# Fitting an antibody Fv to a GIY-YIG nuclease family protein

A binder at this site must cover exposed hydrophobic side chains while accommodating the charged ones between them, which are costly to bury without a partner. The target is a GIY-YIG nuclease family protein from Alphaproteobacteria, and the site spans strands, loops and a helical face. All structures and binding effects here are computed, and none of these antibodies has been made or tested.

Target: MDRQERKAAVAAYKERKPAWGVYAIICAATGEAWVGSSLRVDTQKNRIWFELGLGKSPHAALQAAWNQHGGSVFRFEELERLREDFPELERDDELKKRQALWQSRLQASAV

Starting Fv: VH: QVQLQESGPGLVEPSGTLSLTCAVSGGSDSGVYRFTWVRQTPGTGLEWIGEITYLGKTNYNPSLKSRVTISVDKSKNQFSLKLSSVIAADTAAYYCARGKLTELLIDYWGQGTLVTVSS VL: DIQMTQSPSSLSASVGDRVSITCRASQNELIYVNWYQQKPGKAPKLLINAKGNLQSGVPSRVSGSGSGTDFTLTISSLQSEDFATYYCQQVYGTSITFGQGTKVEIK

Predicted complex (target, then binder):
Amino acid sequence: MDRQERKAAVAAYKERKPAWGVYAIICAATGEAWVGSSLRVDTQKNRIWFELGLGKSPHAALQAAWNQHGGSVFRFEELERLREDFPELERDDELKKRQALWQSRLQASAV
Amino acid sequence: QVQLQESGPGLVEPSGTLSLTCAVSGGSDSGVYRFTWVRQTPGTGLEWIGEITYLGKTNYNPSLKSRVTISVDKSKNQFSLKLSSVIAADTAAYYCARGKLTELLIDYWGQGTLVTVSS
Amino acid sequence: DIQMTQSPSSLSASVGDRVSITCRASQNELIYVNWYQQKPGKAPKLLINAKGNLQSGVPSRVSGSGSGTDFTLTISSLQSEDFATYYCQQVYGTSITFGQGTKVEIK
Repeated sequence: MDRQERKAAVAAYKERKPAWGVYAIICAATGEAWVGSSLRVDTQKNRIWFELGLGKSPHAALQAAWNQHGGSVFRFEELERLREDFPELERDDELKKRQALWQSRLQASAV
Repeated sequence: QVQLQESGPGLVEPSGTLSLTCAVSGGSDSGVYRFTWVRQTPGTGLEWIGEITYLGKTNYNPSLKSRVTISVDKSKNQFSLKLSSVIAADTAAYYCARGKLTELLIDYWGQGTLVTVSS
Repeated sequence: DIQMTQSPSSLSASVGDRVSITCRASQNELIYVNWYQQKPGKAPKLLINAKGNLQSGVPSRVSGSGSGTDFTLTISSLQSEDFATYYCQQVYGTSITFGQGTKVEIK
């Protein structure tokens, strides 16, 4: 990446909107699901898929399912986002609350 | 294109068990869906009965929970409803339906089947 | 458990009218509301999901709004094909409930 491309990338990063949200990982072959939250739900998949592909997920059950069924049958789904103007001081508690509700709906494990 | 078709007896005696099967054809990736039973009367409108995932995980309407069992047979691509101890108020059109796990909505419906609880 | 109160139960309107149907939930947070249309002899059809997105084939005159406990379906210029019964559906945790329905009759 040349110098101008780096400057543009830094500027775009500084101006990007919040992406605080809850997501699911689903094994389409079995229906097993995992639910987590992220401060960057729009890019969270990249890190998770990279870790799973290396066999280095911190979540043993998810890693085992990935190894057994293959990565091609796994889906990453954004479940919801907090509104753009959501108060930052309340963010972490609200994400925990919404993650717990989605875990209950899907009867899913936490990640 | 997915199709959902209800089948089962249209007449059930009071205190008996209503038993319906939904056959799912033409779809793929069944693990990303939930499968649902909904019933309808002119007087009460639509009433969600419950749902099941391909992993066999269920959620039931609390008002019906003590009488309802939903199950899935993955080898036949079918799911079923049993409602025990039926009464006249259980007379309704019964729909099987489907929605994505992550959207918690119902995007495909069967055509429905009438079940009458006769005295 | 969470209950939806849908109003009105029925309405009559002319082609071109703006109509609104409301749903009110009995509890005040984290409620997801979807809207369905049902024509006589047919299964319900999803119109708008909880994010306000129209389903494929649903005209732009149909819209949904609301948050908290109050949700509204609006048809901005009623057409003859909009004669139907409309249902809201909420989702909160594992609780799923339909509103009582609103029958829209075209004069």

Numbering is sequential along each chain. Antibody residues are labelled heavy or light, and all others belong to the target. Each design is compared with the parent, the best design so far.

## Heavy Leu55 to Arg; light Glu29 to Gln

Predicted binding is essentially unchanged, and the parent stays. Heavy Arg55 keeps the contact with target Glu32 and adds Gly31, while uncharged light Gln29 gives up a salt bridge to Lys97. That bridge may be dispensable, or its loss offset.

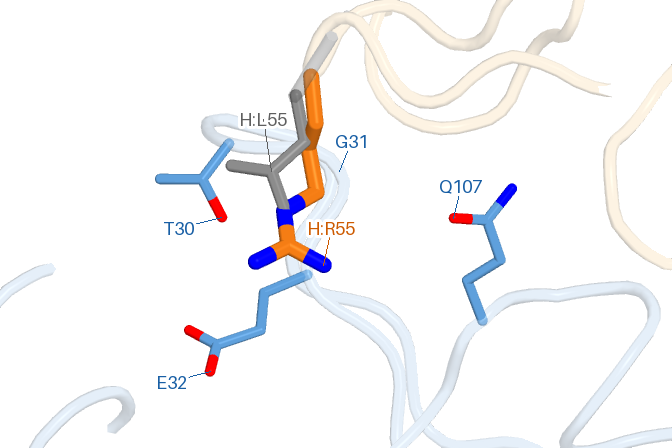
Heavy Leu55 to Arg, with the old side chain gray, the new orange, and target Thr30, Gly31, Glu32 and Gln107 blue. In every panel, a dashed line is a polar contact in that particular model; the text goes by what most predictions agree on, which may be fewer bonds.

## Heavy Thr53 to Asn and Tyr54 to Gln

This design outperforms the parent in silico and replaces it. In CDR-H2, heavy Asn53 newly grazes target Leu106 and Gln107, while heavy Gln54, like the tyrosine, only brushes Thr30. The benefit may be indirect: heavy Val32 gains packing against Ile26 and Gly31, and heavy Thr102 a hydrogen bond to Glu77, although heavy Asp29 loses its salt bridge to Arg75.

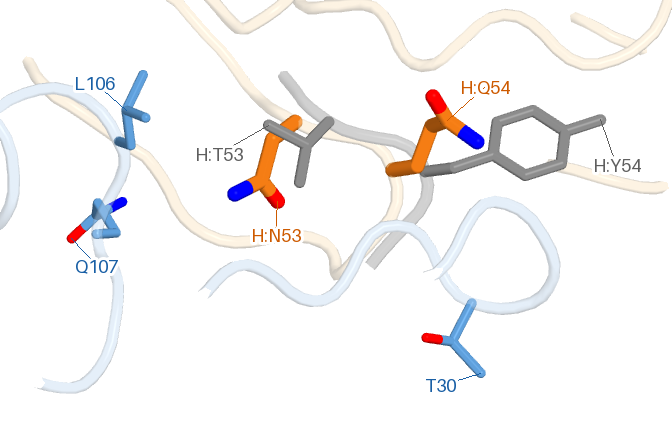
Heavy Thr53 to Asn and Tyr54 to Gln, with target Thr30, Leu106 and Gln107.

## Light Leu30 to Tyr and Thr94 to Ala

The pair ties with the parent in silico and is not kept. Light Tyr30 preserves leucine's helix contacts and adds a hydrogen bond to target Glu94, but the neighboring salt bridge to Lys97 disappears. Light Ala94 touches Ser104 more loosely than threonine does.

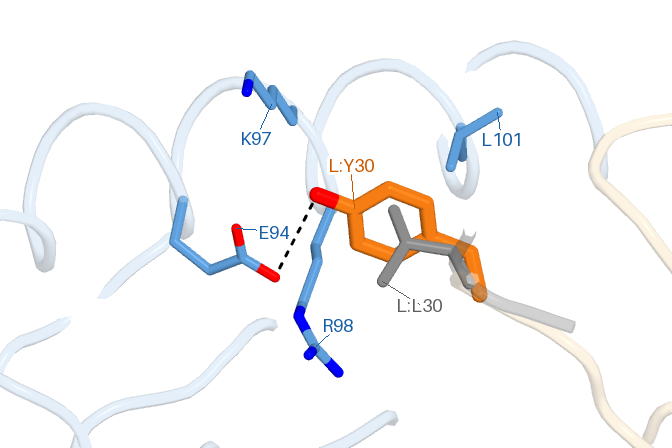
Light Leu30 to Tyr, with target Glu94, Lys97, Arg98 and Leu101.

## Heavy Ser30 to Thr, Arg34 to Tyr and Asn59 to Asp; light Ile96 to Phe

Predicted binding is far weaker. Heavy Tyr34 removes a positive charge near target Arg105, seemingly a relief, but neither it nor heavy Asp59 holds a steady contact. Heavy Thr30 still grazes Arg75, and light Phe96 still meets Arg105. Packing lost elsewhere, at Ala28, Gly31 and Glu32, may explain the decline.

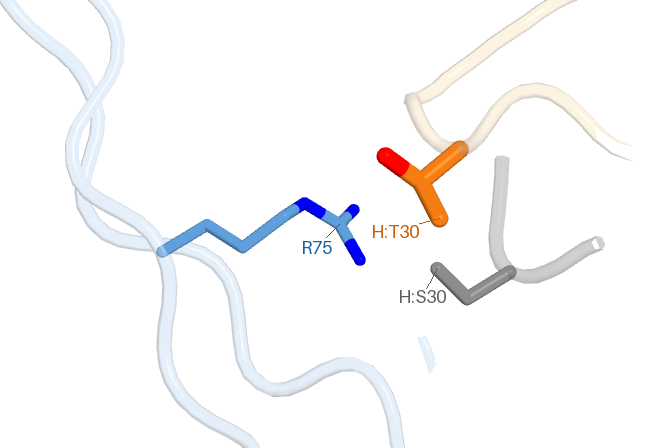
Heavy Ser30 to Thr near target Arg75, with the parent overlaid on the new pose.

## Heavy Val32 to His, Leu55 to His and Lys57 to Tyr; light Ile96 to Glu

This combination underperforms in silico. Heavy His32 trades target Gly31 for Arg75, heavy His55 hydrogen-bonds to the Thr30 backbone, heavy Tyr57 stays against Gln107, and light Glu96 forms a salt bridge with Arg105. The new polar bonds may not repay the cost of shedding water where aliphatic side chains previously sat.

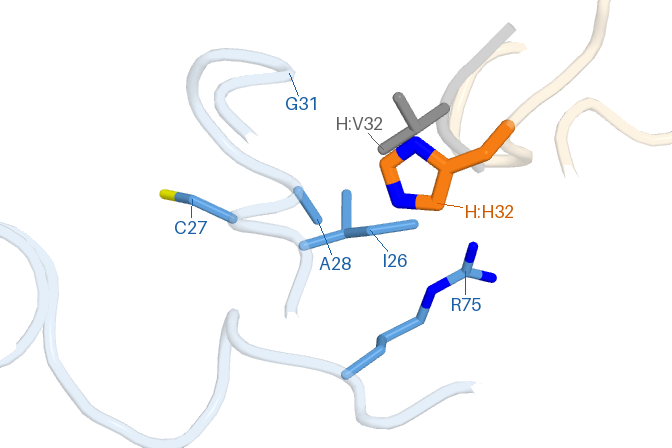
Heavy Val32 to His, with target Ile26, Cys27, Ala28, Gly31 and Arg75.

## Heavy Val32 to Thr and Leu104 to Tyr; light Glu29 to Leu and Gly93 to Arg

Predicted binding is much weaker, and the pose shifts. Heavy Thr32, valine-sized but polar, loses the packing against target Ile26, Ala28 and Gly31. Salt bridges to Lys97 and Arg105 vanish, although heavy Tyr104 reaches Arg105; light Arg93 adds no contact. No single substitution can be blamed.

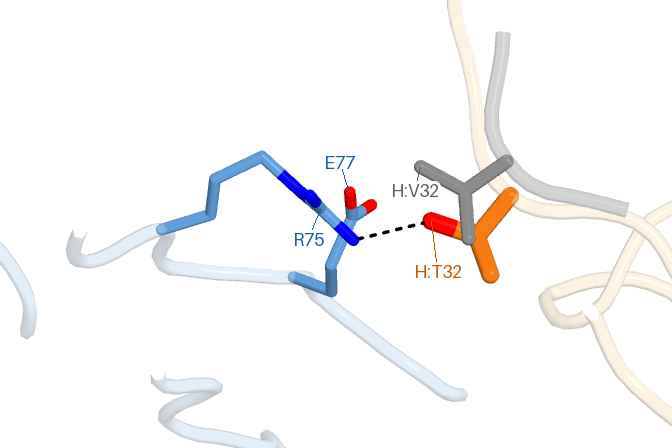
Heavy Val32 to Thr near target Arg75 and Glu77, with the parent overlaid on the new pose.

## Heavy Thr58 to Val; light Leu30 to Met

The computed outcome is level, so the parent remains. Heavy Val58 retains the hydrogen bond to target Gln107, which uses the antibody backbone and needs no hydroxyl. Light Met30 exchanges contacts with Lys97 and Leu101 for Glu94.

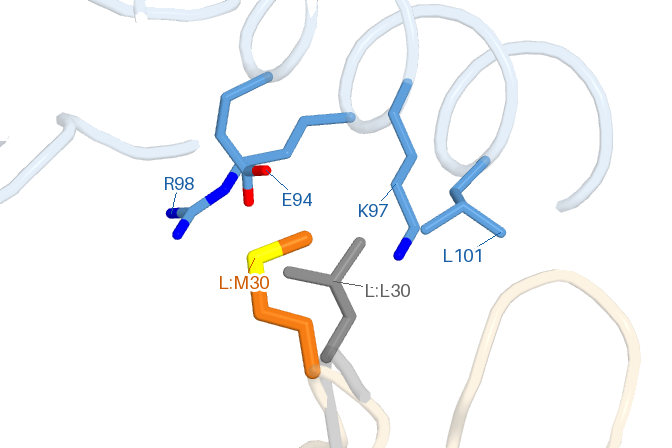
Light Leu30 to Met, with target Glu94, Lys97, Arg98 and Leu101.

## Heavy Leu55 to Ala; light Thr94 to Ala

Predicted binding is stronger, and both substitutions carry forward. Heavy Ala55 releases target Glu32 but keeps Gly31, light Ala94 still rests on Ser104, and heavy Leu104 gains contact with Arg105. Withdrawing a large nonpolar group from a glutamate may help, though that change is not isolated.

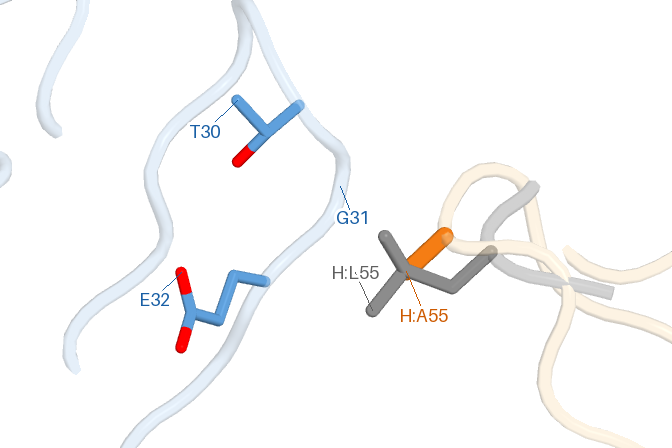
Heavy Leu55 to Ala, with target Thr30, Gly31 and Glu32.

## Heavy Leu101 to Met; light Lys51 to Ile, Gly93 to Asn and Ala94 to Leu

In silico, this design underperforms by a wide margin. The substituted sites explain little: heavy Met101 keeps target Leu106, light Leu94 adds Arg105, and the other two make little or no contact. Elsewhere, packing against Gln107 and Leu101 is lost, along with the hydrogen bond to Glu77.

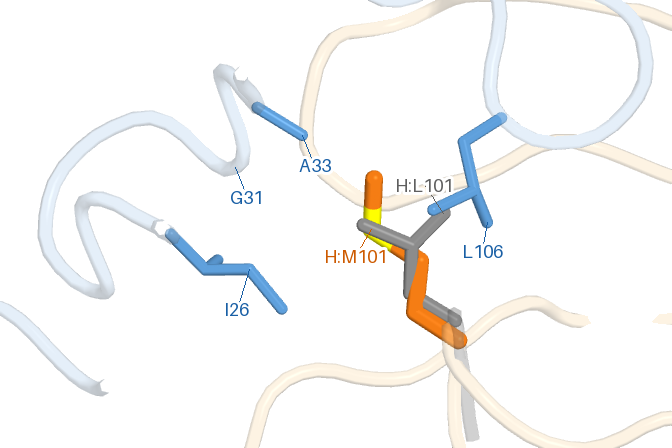
Heavy Leu101 to Met, with target Ile26, Gly31, Ala33 and Leu106.

## Heavy Leu101 to Trp and Thr102 to Leu; light Tyr32 to Phe and Tyr92 to Thr

Here predicted binding is far weaker. Heavy Trp101 still meets target Leu106, but light Thr92 no longer reaches Leu101. Heavy Leu102 and light Phe32 cover Glu77 and Glu80 without the former hydrogen bonds, plausibly leaving those carboxylates short of partners.

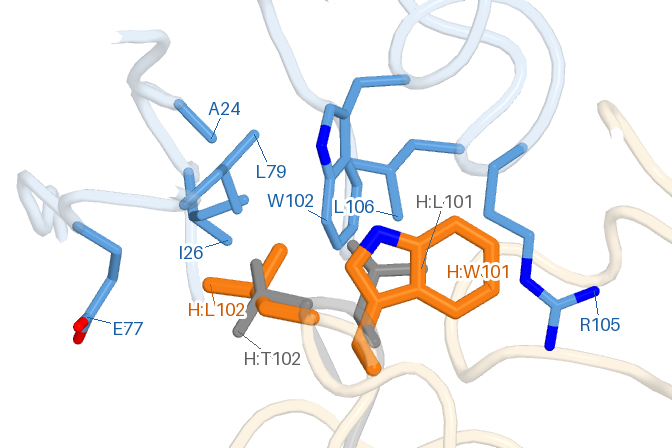
Heavy Leu101 to Trp and Thr102 to Leu, with target Ala24, Ile26, Glu77, Leu79, Trp102, Arg105 and Leu106.

## Heavy Glu51 to Trp and Gln54 to Tyr

The pair underperforms in silico. Heavy Tyr54 only skims the target loop around Thr30, and heavy Trp51 cannot reproduce glutamate's salt bridge to Arg105. The earlier bridge to Arg75 returns but apparently does not compensate.

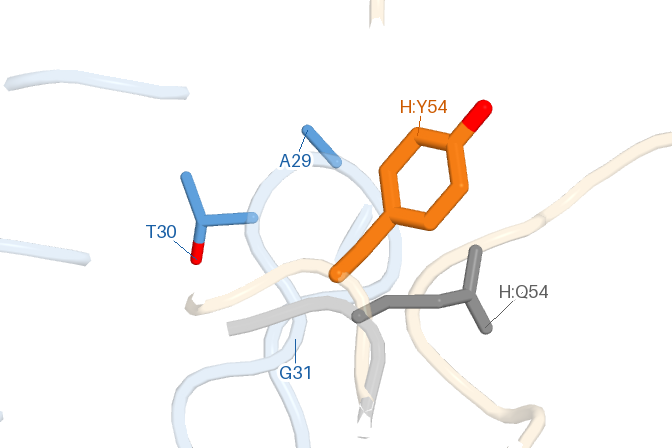
Heavy Gln54 to Tyr, with target Ala29, Thr30 and Gly31.

## Heavy Thr102 to Val; light Leu30 to Tyr

Predicted binding holds steady, and neither substitution is kept. Heavy Val102 stays against target Glu77 and Leu79 but loses Ile26 and the Glu77 hydrogen bond, while light Tyr30 gains a bond to Glu94. The effects may cancel, or both be small.

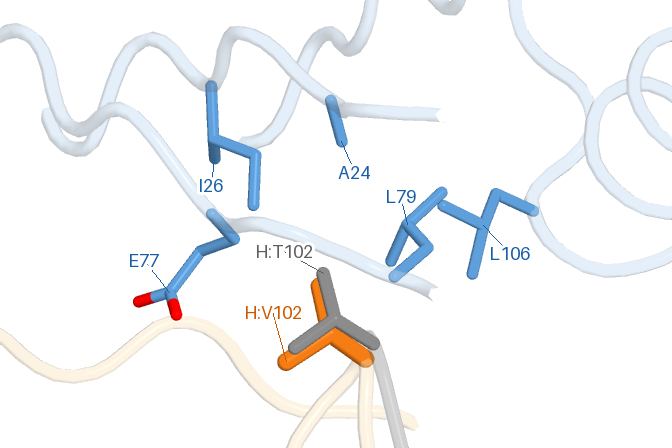
Heavy Thr102 to Val, with target Ala24, Ile26, Glu77, Leu79 and Leu106.

## Heavy Glu51 to Trp and Leu101 to Thr

The result is weaker predicted binding. Heavy Trp51 lies against target Gln107 but again forfeits the Arg105 salt bridge, and the shorter heavy Thr101 scarcely reaches Leu106. Two declines sharing this tryptophan suggest that the lost charge or added bulk matters.

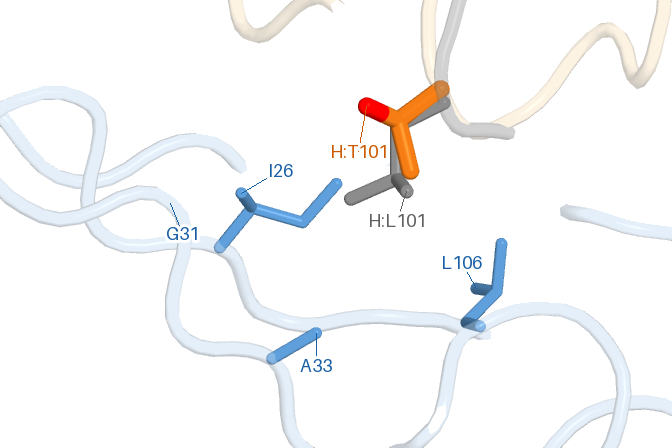
Heavy Leu101 to Thr, with target Ile26, Gly31, Ala33 and Leu106.

## Heavy Leu105 to Gly; light Leu30 to Tyr, Ala94 to Leu and Ile96 to Val

This design outperforms in silico and becomes the parent. Light Tyr30 bonds to target Glu94, light Leu94 adds Gln107, and light Val96 draws back from Arg105. Heavy position 105 has no steady contact before or after, yet heavy Lys100 gains a salt bridge to Glu77. Glycine may let CDR-H3 settle differently, but the credit belongs to the set.

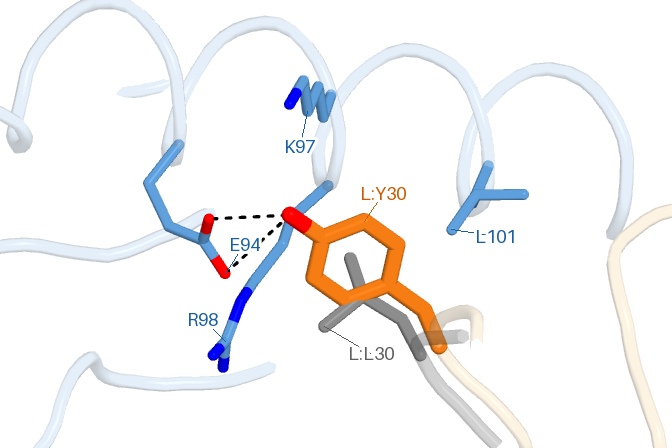
Light Leu30 to Tyr, with target Glu94, Lys97, Arg98 and Leu101.

## Heavy Glu51 to Asp; light Leu94 to Ala

Predicted binding is comparable, and the parent stands. Heavy Asp51 preserves the salt bridge to target Arg105, suggesting that charge matters more than exact length. Light Ala94 gives up Gln107 but bonds to Ser104 through its backbone.

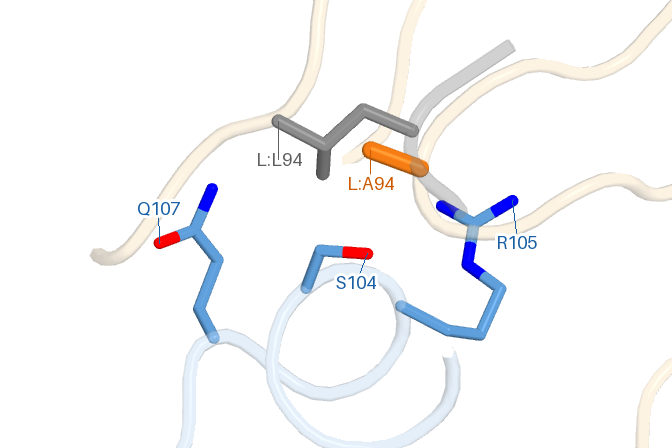
Light Leu94 to Ala, with target Ser104, Arg105 and Gln107.

## Heavy Gly31 to Ile; light Leu94 to Ala

This design matches the parent in silico and is set aside. Heavy Ile31, like glycine, finds no lasting contact, and light Ala94 again trades packing against target Gln107 for a bond to Ser104.

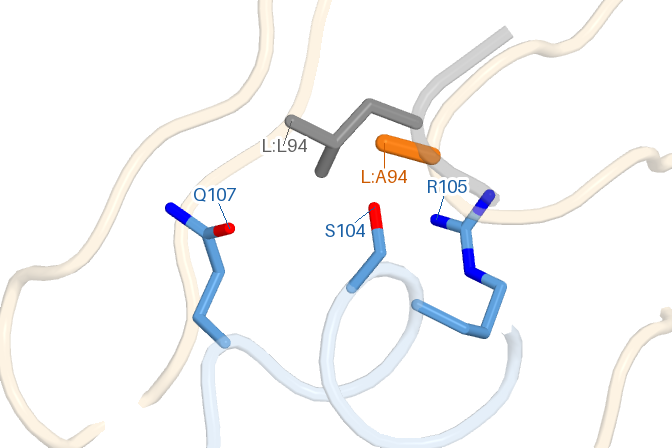
Light Leu94 to Ala, beside target Ser104, Arg105 and Gln107.

## What the target asks of a binder

The best design carries heavy Asn53, Gln54, Ala55 and Gly105 with light Tyr30, Leu94 and Val96. It far outperforms the start in silico, with a confidently modelled interface.

Final Fv: VH: QVQLQESGPGLVEPSGTLSLTCAVSGGSDSGVYRFTWVRQTPGTGLEWIGEINQAGKTNYNPSLKSRVTISVDKSKNQFSLKLSSVIAADTAAYYCARGKLTELGIDYWGQGTLVTVSS VL: DIQMTQSPSSLSASVGDRVSITCRASQNEYIYVNWYQQKPGKAPKLLINAKGNLQSGVPSRVSGSGSGTDFTLTISSLQSEDFATYYCQQVYGLSVTFGQGTKVEIK

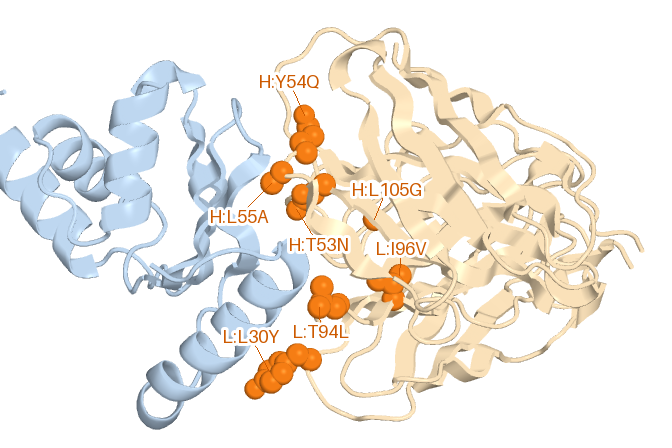
The final complex, with the target pale blue, the antibody pale orange and substituted side chains as orange spheres.

The predictions favor aliphatic side chains on the hydrophobic patches: heavy Val32 against target Ile26 and Ala28, heavy Leu101 against Leu106, and heavy Leu104 against Trp102. They also favor partners for the target's charges: an acid at heavy 51 for Arg105, heavy Lys100 and heavy Thr102 for Glu77, and tyrosines at light 30 and 32 for Glu94 and Glu80. A small side chain suffices at heavy 55, and light 94 accepts alanine or leucine.

The predictions disfavor designs with tryptophan at heavy 51, polar residues at heavy 32, replacements for heavy Leu101, or loss of both hydroxyls facing Glu77 and Glu80. Because every design combines substitutions, each of these preferences remains an inference.